# Nanobody substitutions against a Tachysurus vachellii chemokine-like protein

The target was the chemokine interleukin-8-like domain-containing protein from Tachysurus vachellii.

Target sequence: MTEGLFIQQPRCKCTKTIPMKFPDHLIVKMEKFQPGPHCKNTEIIATVKLIKLFTRCLNPDDVQVQNALKRRNLV

Starting nanobody (the binder), numbered sequentially along the chain: QVQLVESGGGLVRTGGSLRLSCAASGSVGRDYLWKWYRQAPGLQREWIATILGPTLRDYASSVEGRFTGSRENEETVYLYLNNLEPEDTAVYYCEVFDFEDYESYWGQGTQVTVSS

Backbone model:
């Protein structure tokens, strides 16, 4: 079986990332996606609630993002 | 696009108080993260306060207990500066982060000068 049978859309979930400019406790969901065949980047996706819900891609190199991952045992 | 205007800075003596304001113009009904920063001469810009929605506030330890942030309405926030010291001399800036367009917007700053 070649890798071709597993090919999906060959691109990352995130087109751009933002730094974490909000307190950790506003995050209601956080997911870490490891590099793989379709994306060589680590991708961090957070759902944040102010008044509305926002789902955003966070910069993995941001210290605040790494701290948030550690608090959630996602490192 | 959001335009921010800070006001309320000035010259005060040690122990004095000021109220800074930051007013936003632009899209109505947006969810903003409001932050206050300051920059003293020759130093890096320092975060001092975040105003989170209607009720939650967060402060840098250097100003906690002396400065109080408040939200007047969806378009205006205040920063109350109490028991001012010469070390509080700086240009004070507000920032909004708009989650809908991923952009930060900054005001021009307002000068606070605390004399001995």
């Amino acid at each position: 079986m070649t890798e071709g049978l597993f090919i999906q859309q060959p691109r990352c979930k995130c087109t751009k990332t933002i730094p974490m400019k909000f307190p950790d406790h506003l995050i209601v969901k956080m997911e870490k996606f490891q590099p793989g065949p379709h994306c060589k980047n680590t991708e961090i996706i957070a759902t944040v609630k102010l008044i509305k819900l926002f789902t955003r891609c966070l910069n993995p190199d941001d210290v605040q993002v790494q701290n948030a991952l550690k608090r959630r045992n996602l490192v | 696009q959001v335009q921010l205007v800070e006001s309320g800075g000035g010259l005060v003596r040690t122990g004095g108080s000021l109220r800074l304001s930051c007013a936003a113009s632009g899209s109505v009904g947006r969810d903003y993260l409001w932050k206050w920063y300051r920059q003293a001469p020759g130093l890096q810009r320092e975060w001092i306060a975040t105003i989170l929605g209607p009720t939650l506030r967060d402060y840098a330890s250097s100003v906690e207990g002396r400065f109080t942030g408040s939200r007047e309405n969806e378009e205006t926030v205040y920063l109350y500066l109490n028991n001012l010291e010469p070390e509080d001399t700086a240009v004070y800036y507000c920032e909004v982060f708009d989650f809908e367009d991923y952009e930060s917007y900054w005001g021009q700053g307002t000068q606070v000068t605390v004399s001995s």

All structures and binding effects described here were computed, and none were measured.

## Trial 1: Asp31→Glu and Tyr102→Phe

The binder bearing Asp31→Glu and Tyr102→Phe was predicted to stick to the target less well than the baseline, initially the starting design. Asp31 in CDR1 had rested against target Leu50, Ile51, Lys52 and Phe54 and hydrogen-bonded to the Lys52 backbone. Tyr102 in CDR3 had touched target Ile18. The variant could not be placed reliably, so the cost of lengthening the acid could not be separated from that of removing the hydroxyl.

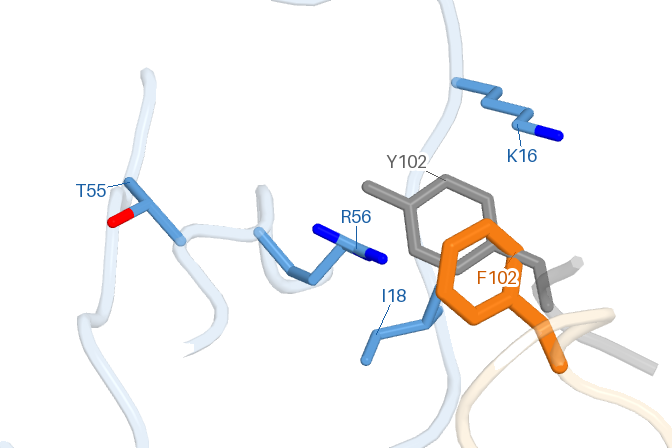
Tyr102→Phe with target Lys16, Ile18, Thr55 and Arg56, showing the old side chain in gray, the new one in orange and target residues in blue. Throughout, dashed lines are the polar contacts of just the one model drawn; a bond that most other predictions lack is treated as absent in the text.

## Trial 2: Phe99→Tyr

With Phe99→Tyr, predicted affinity fell below the baseline. Phe99 in CDR3 had packed against target Phe22, Val48, Leu50 and Phe54, while its backbone hydrogen-bonded to target Arg56. The tyrosine variant had no dependable binding geometry. Its added hydroxyl probably suited these nonpolar surroundings poorly, since burying a polar group without a partner is costly.

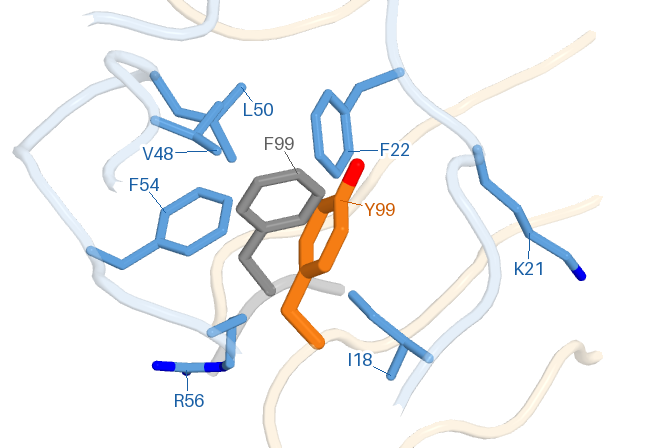
Phe99→Tyr, with target residues including Phe22, Val48, Leu50 and Phe54.

## Trial 3: Leu52→Val

The binder bearing Leu52→Val was expected to engage the target about as tightly as the baseline did. Leu52 in CDR2 had touched target Pro23, whereas the shorter valine met target Leu26 and Leu50. One hydrophobic contact apparently made up for another, and the baseline was unchanged.

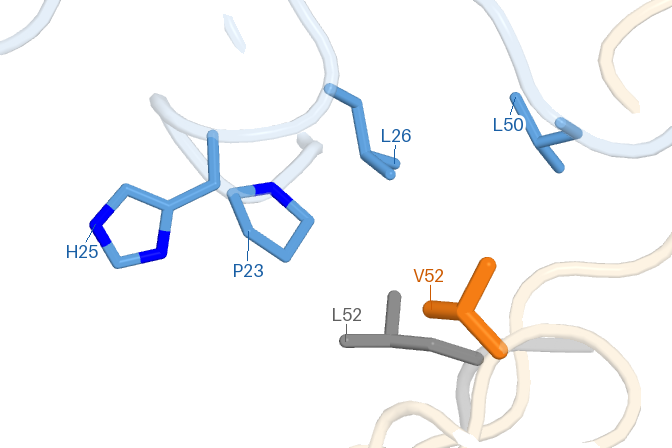
Leu52→Val with target Pro23, His25, Leu26 and Leu50.

## Trial 4: Asp31→Phe and Phe97→Leu

In the predictions, Asp31→Phe with Phe97→Leu came out behind the baseline. The first substitution removed the carboxylate beside the target's Leu50–Phe54 stretch, and the second shrank a CDR3 side chain that had leaned on target Lys21. The resulting complex was too uncertain to show new contacts or to implicate either substitution.

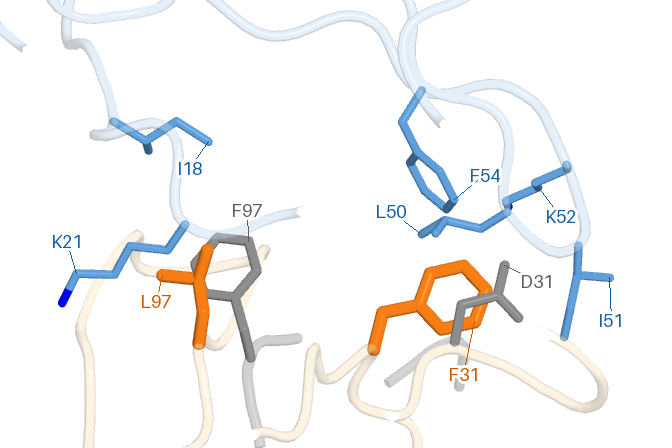
Asp31→Phe and Phe97→Leu, with target residues including Lys21, Ile51, Lys52 and Phe54.

## Trial 5: Leu56→Tyr and Tyr102→Asp

The binder bearing Leu56→Tyr and Tyr102→Asp was predicted to hold the target less well than the baseline. Leu56 in CDR2 had lain against target His25, and Tyr102 against target Ile18. A small, charged aspartate is a poor partner for isoleucine, which may have mattered. However, the variant's position on the target was unresolved, and the bulkier residue 56 could also have contributed.

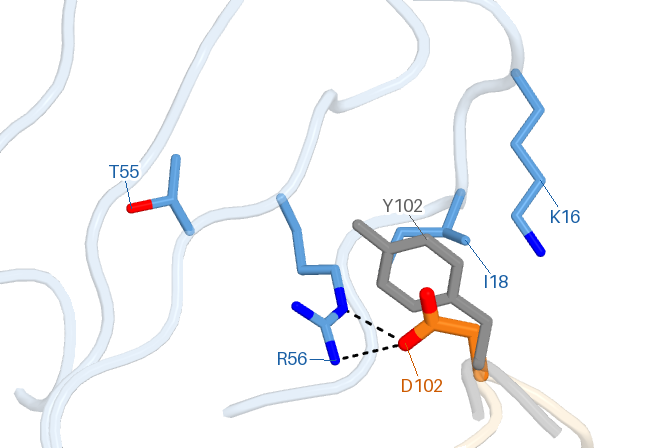
Tyr102→Asp with target Lys16, Ile18, Thr55 and Arg56.

## Trial 6: Gly29→Met and Ser104→Pro

Gly29→Met together with Ser104→Pro lowered predicted affinity relative to the baseline. Gly29 in CDR1 had only grazed target Lys52, and Ser104 in CDR3 had made no consistent contact. No trustworthy complex emerged, and the old contacts did not explain the loss. Replacing glycine or introducing proline restricts the backbone, so a change in loop shape was one possibility.

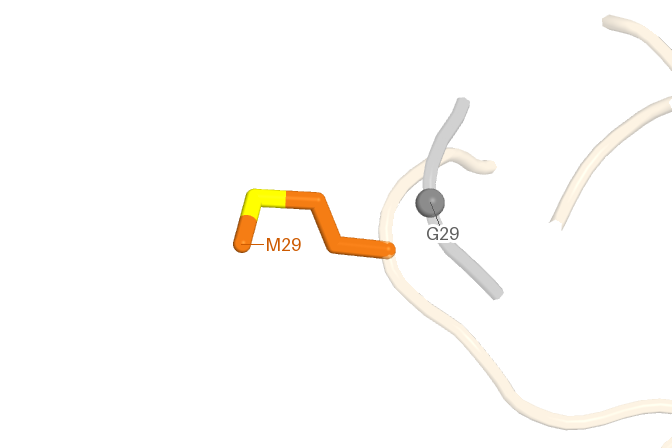
Gly29→Met, with no target residue close enough to be drawn.

## Trial 7: Leu56→Met and Phe99→Met

The binder bearing Leu56→Met and Phe99→Met was modelled as engaging the target more tightly than the baseline did. Met99 kept the packing against target Phe22, Val48, Leu50 and Phe54 and the backbone bond to Arg56, suggesting that a flexible nonpolar chain could stand in for the ring. Met56 only brushed target His25, but binder Asp58 now packed against that histidine and hydrogen-bonded to it. Binder Tyr102 also reached target Phe22. Neither substitution could be credited alone, and both entered the baseline.

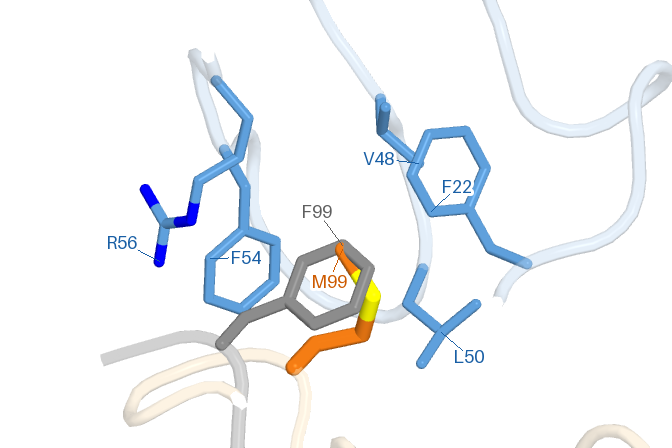
Phe99→Met with target Phe22, Val48, Leu50, Phe54 and Arg56.

## Trial 8: Arg30→Glu

Arg30→Glu was expected to come out ahead of the baseline. Arg30 in CDR1 had made only glancing contact with target Ile51, while glutamate settled against it. The charge reversal may also have helped near target Lys49 and Lys52, although no salt bridge appeared. Glu30 was carried forward.

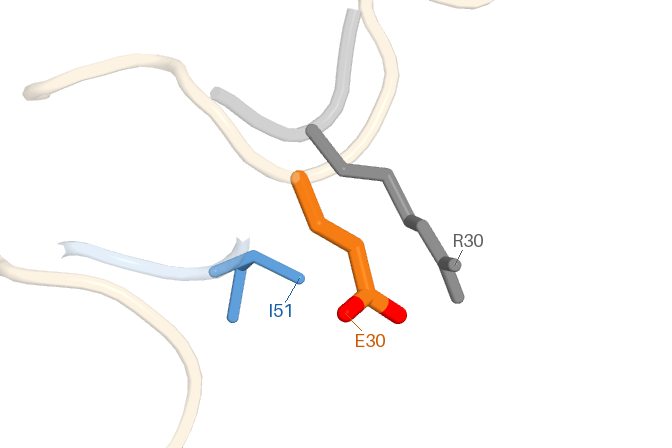
Arg30→Glu with target Ile51.

## Trial 9: Phe97→Leu and Met99→Phe

The binder bearing Phe97→Leu and Met99→Phe was predicted to stick better than the baseline. Leu97 preserved the contact with target Lys21. Met99 had by then lost touch with target Leu50, and the restored phenylalanine recovered it while keeping Phe22, Val48, Phe54 and the backbone bond to Arg56. Binder Asp31 and Leu52 also gained contact with Leu50, and binder Tyr102 with target Pro19. Fuller hydrophobic packing plausibly explained the gain, though the two substitutions were not separated. Both joined the baseline.

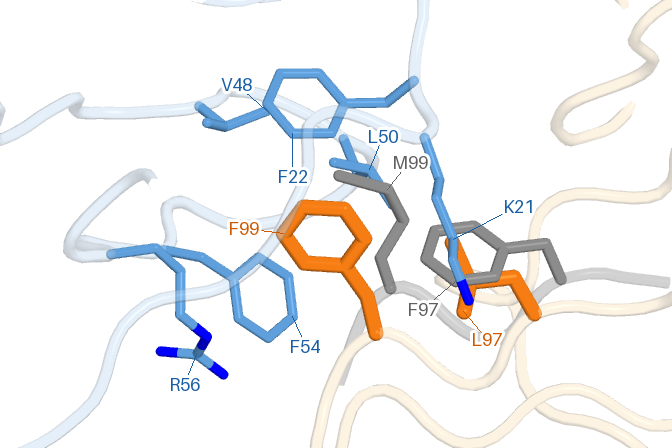
Met99→Phe and Phe97→Leu with target Lys21, Phe22, Val48, Leu50, Phe54 and Arg56.

## Trial 10: Gly53→Phe

With Gly53→Phe, predicted affinity stayed about level with the baseline. Gly53 in CDR2 had no lasting contact with the target, and phenylalanine merely skimmed target Ile51. The ring seemed to have room but little to pack against, and it was not kept.

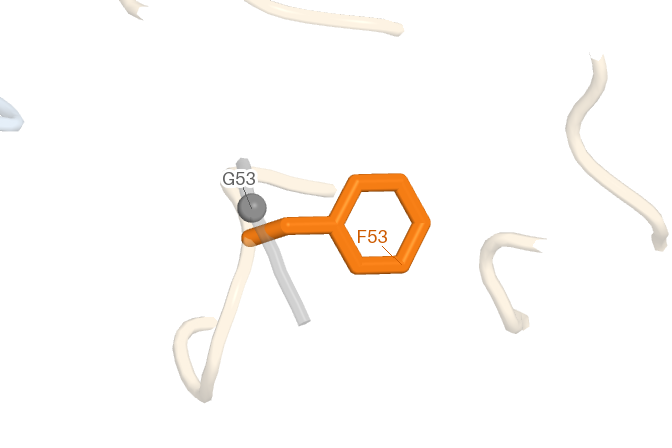
Gly53→Phe, with no target residue within drawing range.

## Trial 11: Asp31→Glu and Asp58→Tyr

The binder bearing Asp31→Glu and Asp58→Tyr was expected to engage the target less tightly than the baseline did. Glu31 reproduced the aspartate's contacts, including hydrogen bonds to the backbone of target Ile51 and Lys52. In CDR2, Tyr58 kept the packing on target Pro23 and His25 and added Leu26, but lacked the hydrogen bond to His25. Binder Met56 also lost its contact with His25. This pointed to a weaker hold on the histidine, although Glu31, also present in trial 1, could not be ruled out.

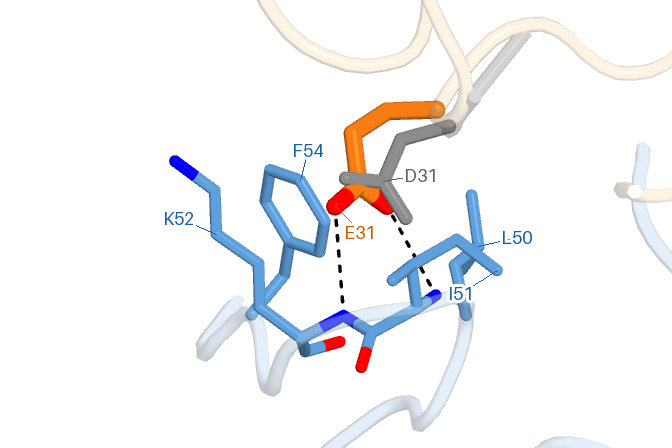
Asp31→Glu with target Leu50, Ile51, Lys52 and Phe54.

## Trial 12: Leu52→Gly and Glu100→Phe

Leu52→Gly with Glu100→Phe finished behind the baseline in the predictions. Leu52 had packed against target Leu26 and Leu50, whereas glycine, lacking a side chain, scarcely reached Leu50. Glu100 in CDR3 had formed a salt bridge with target Lys52 and bonded through its backbone to target Arg56. Phe100 kept neither interaction and only brushed target Phe54 and Arg56. Either set of losses could have accounted for the decline.

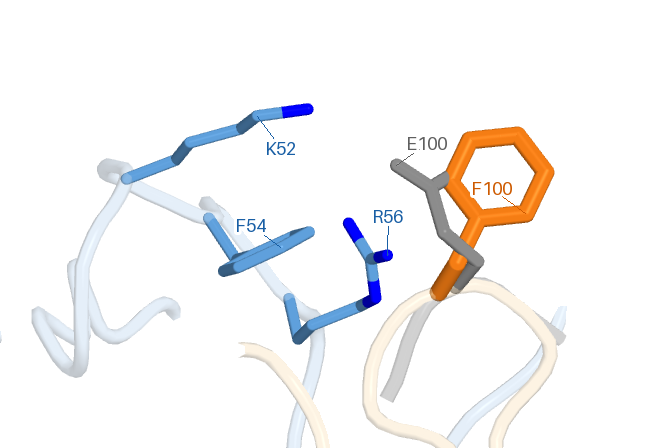
Glu100→Phe with target Lys52, Phe54 and Arg56.

## Trial 13: Phe99→Arg

The binder bearing Phe99→Arg was predicted to stick far less well than the baseline. A positively charged side chain replaced the ring lying among target Phe22, Val48, Leu50 and Phe54, and no convincing bound arrangement was found. Together with the tyrosine and methionine results, this suggested that the patch needed a nonpolar partner.

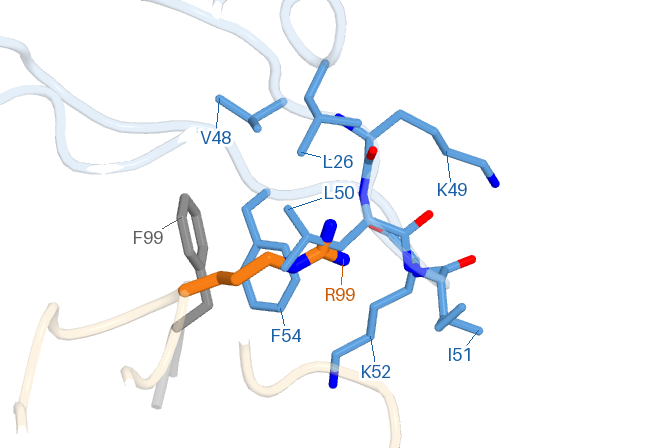
Phe99→Arg, with the variant laid onto the earlier design's pose, alongside target residues including Val48, Leu50, Lys52 and Phe54.

## Trial 14: Asp31→Tyr

Asp31→Tyr raised predicted affinity above the baseline. Asp31 had touched target Leu50, Ile51, Lys52 and Phe54 and bonded to the Ile51 and Lys52 backbone. Tyr31 kept only Phe54, a reasonable partner for an aromatic ring. Elsewhere, binder Leu33 gained target Leu26, and binder Leu52 exchanged target Leu50 for Pro23 and His25. Binder Met56 lost its packing on His25, and binder Lys35 lost a hydrogen bond to the target's Lys21 backbone.

The gain may have come from this resettling toward the target's His25–Leu26 helix. Aromatic character alone was a doubtful explanation, since phenylalanine at position 31 had been part of the weaker variant in trial 4. Tyr31 entered the baseline.

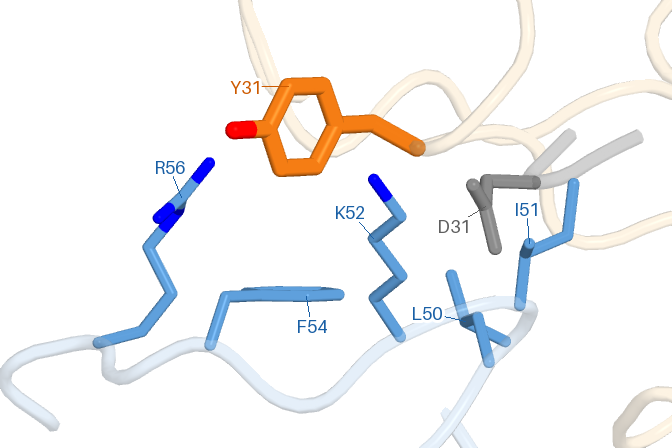
Asp31→Tyr with target Leu50, Ile51, Lys52, Phe54 and Arg56.

## Trial 15: Tyr32→Val

The binder bearing Tyr32→Val was modelled as engaging the target far less tightly than the baseline did. Both versions of this CDR1 residue made only marginal contact with target Leu50, so direct packing did not explain the drop. The binder's framework residues Arg71 and Glu74 lost contact with target Ile51, and binder Tyr102 lost its backbone bond to target Lys21, although binder Lys35 regained its bond to the Lys21 backbone. The Tyr32 ring may have supported the binder's shape and thereby positioned other residues.

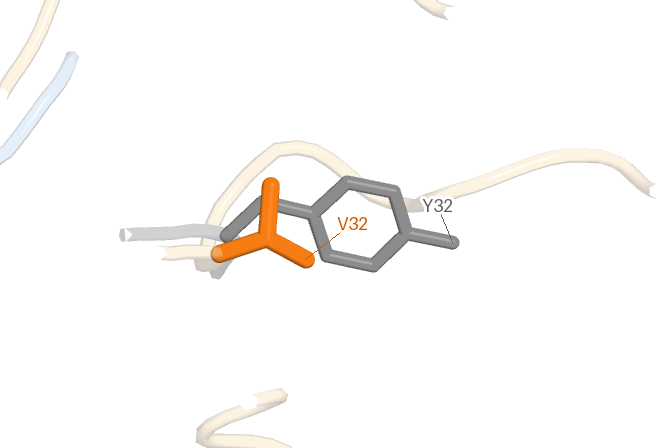
Tyr32→Val, with no target residue near enough to be shown.

## Trial 16: Leu52→Ile and Met56→Leu

Leu52→Ile with Met56→Leu was expected to come out roughly level with the baseline. Ile52 retained target His25 and Leu26 but gave up Pro23, while Leu56 rested against His25 more fully than methionine had. These small exchanges among similar nonpolar side chains apparently mattered little, and neither was adopted.

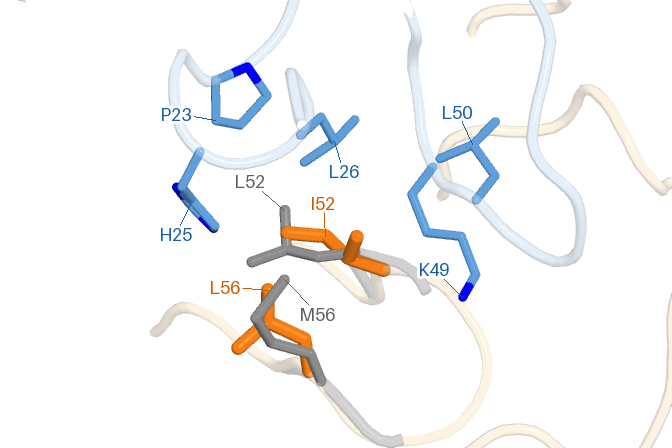
Leu52→Ile and Met56→Leu with target Pro23, His25, Leu26, Lys49 and Leu50.

## Trial 17: Gly29→Ser

The binder bearing Gly29→Ser was predicted to stick about as well as the baseline. Gly29 had just grazed target Ile51, and serine made no persistent contact. Binder Met56 gained packing on target His25, while binder Glu74 lost Ile51. This peripheral position seemed to tolerate a small side chain without benefiting from it, and glycine stayed.

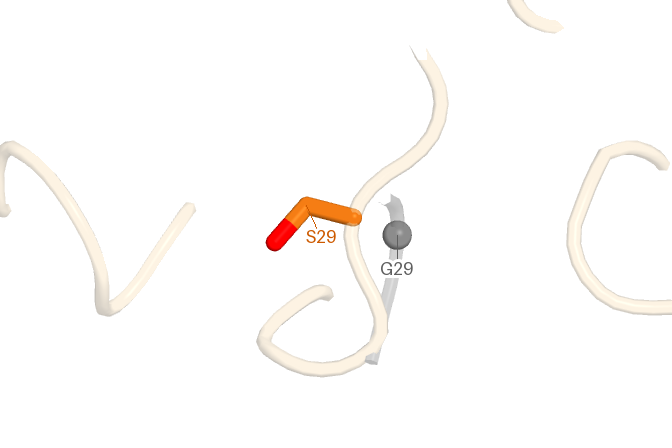
Gly29→Ser, with no target residue close enough to appear.

## Trial 18: Leu52→Ile

Leu52→Ile alone left predicted affinity near the baseline. Of leucine's target partners, Pro23, His25 and Leu26, isoleucine kept only Leu26. Binder Met56 picked up His25, and binder Phe99 stopped packing against target Arg56. As with valine, another aliphatic residue seemed acceptable here, perhaps because a neighbor could cover the helix. Leu52 was retained.

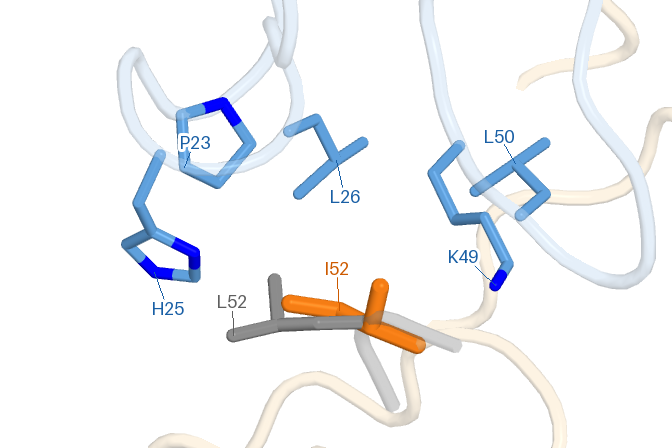
Leu52→Ile with target Pro23, His25, Leu26, Lys49 and Leu50.

## Trial 19: Tyr102→His

The binder bearing Tyr102→His was expected to engage the target far less tightly than the baseline did. By this stage, Tyr102 lay along target Ile18, Pro19, Lys21 and Phe22. Its side chain hydrogen-bonded to the Pro19 and Lys21 backbone, and its own backbone bonded to Lys21. The histidine variant could not be positioned with any certainty. Its shorter, more polar ring probably could not supply both the packing and the reach of the tyrosine hydroxyl. Phenylalanine and aspartate had also fared worse here, though only in paired substitutions.

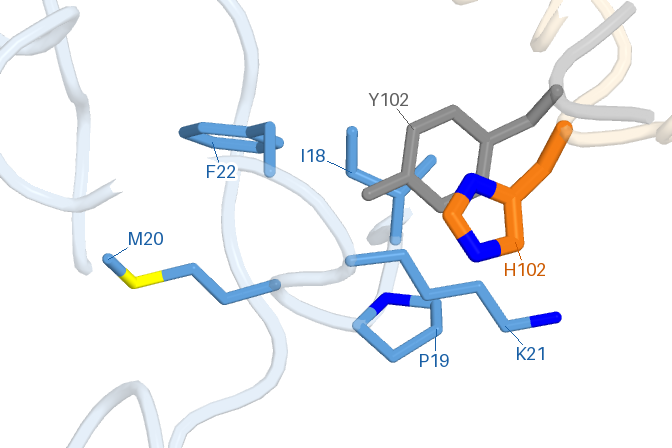
Tyr102→His with target Ile18, Pro19, Met20, Lys21 and Phe22.

## The overall best design

The baseline set in trial 14 was the best design, carrying Arg30→Glu, Asp31→Tyr, Leu56→Met and Phe97→Leu relative to the start. It was predicted to bind far better than the starting nanobody, and its interface was modelled with confidence.

Final sequence: QVQLVESGGGLVRTGGSLRLSCAASGSVGEYYLWKWYRQAPGLQREWIATILGPTMRDYASSVEGRFTGSRENEETVYLYLNNLEPEDTAVYYCEVLDFEDYESYWGQGTQVTVSS

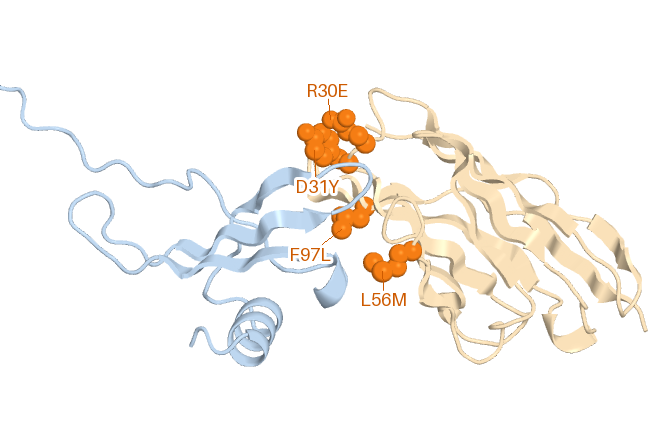
The whole final complex, with the target in pale blue, the binder in pale orange and the side chains that differ from the start as orange spheres.

## What the predictions favored against this target

The predictions favored two anchors in CDR3. Position 99 needed a nonpolar side chain against target Phe22, Val48, Leu50 and Phe54, with its backbone bonded to Arg56. Phenylalanine served in the best design, and methionine was tolerated. Position 102 favored tyrosine, which combined packing and hydrogen bonding along the target's Ile18–Phe22 loop. Nearby, binder Leu97 sufficed against target Lys21.

Around the target's His25–Leu26 helix, the favored arrangement used binder Leu33, an aliphatic residue at position 52 and Asp58 as a hydrogen-bond partner for His25. Position 56 accepted methionine or leucine. In CDR1, the predictions preferred glutamate to arginine at position 30, Tyr31 against target Phe54, and Tyr32 as a likely structural support. Framework Arg71 and Glu74 added contact with target Ile51.

The clearest things to avoid were a polar or charged side chain at binder position 99, histidine at 102 and valine at 32. Removing the side chain at 52 or replacing Asp58 or Glu100 with an aromatic residue also looked unfavorable, though that evidence came only from paired substitutions.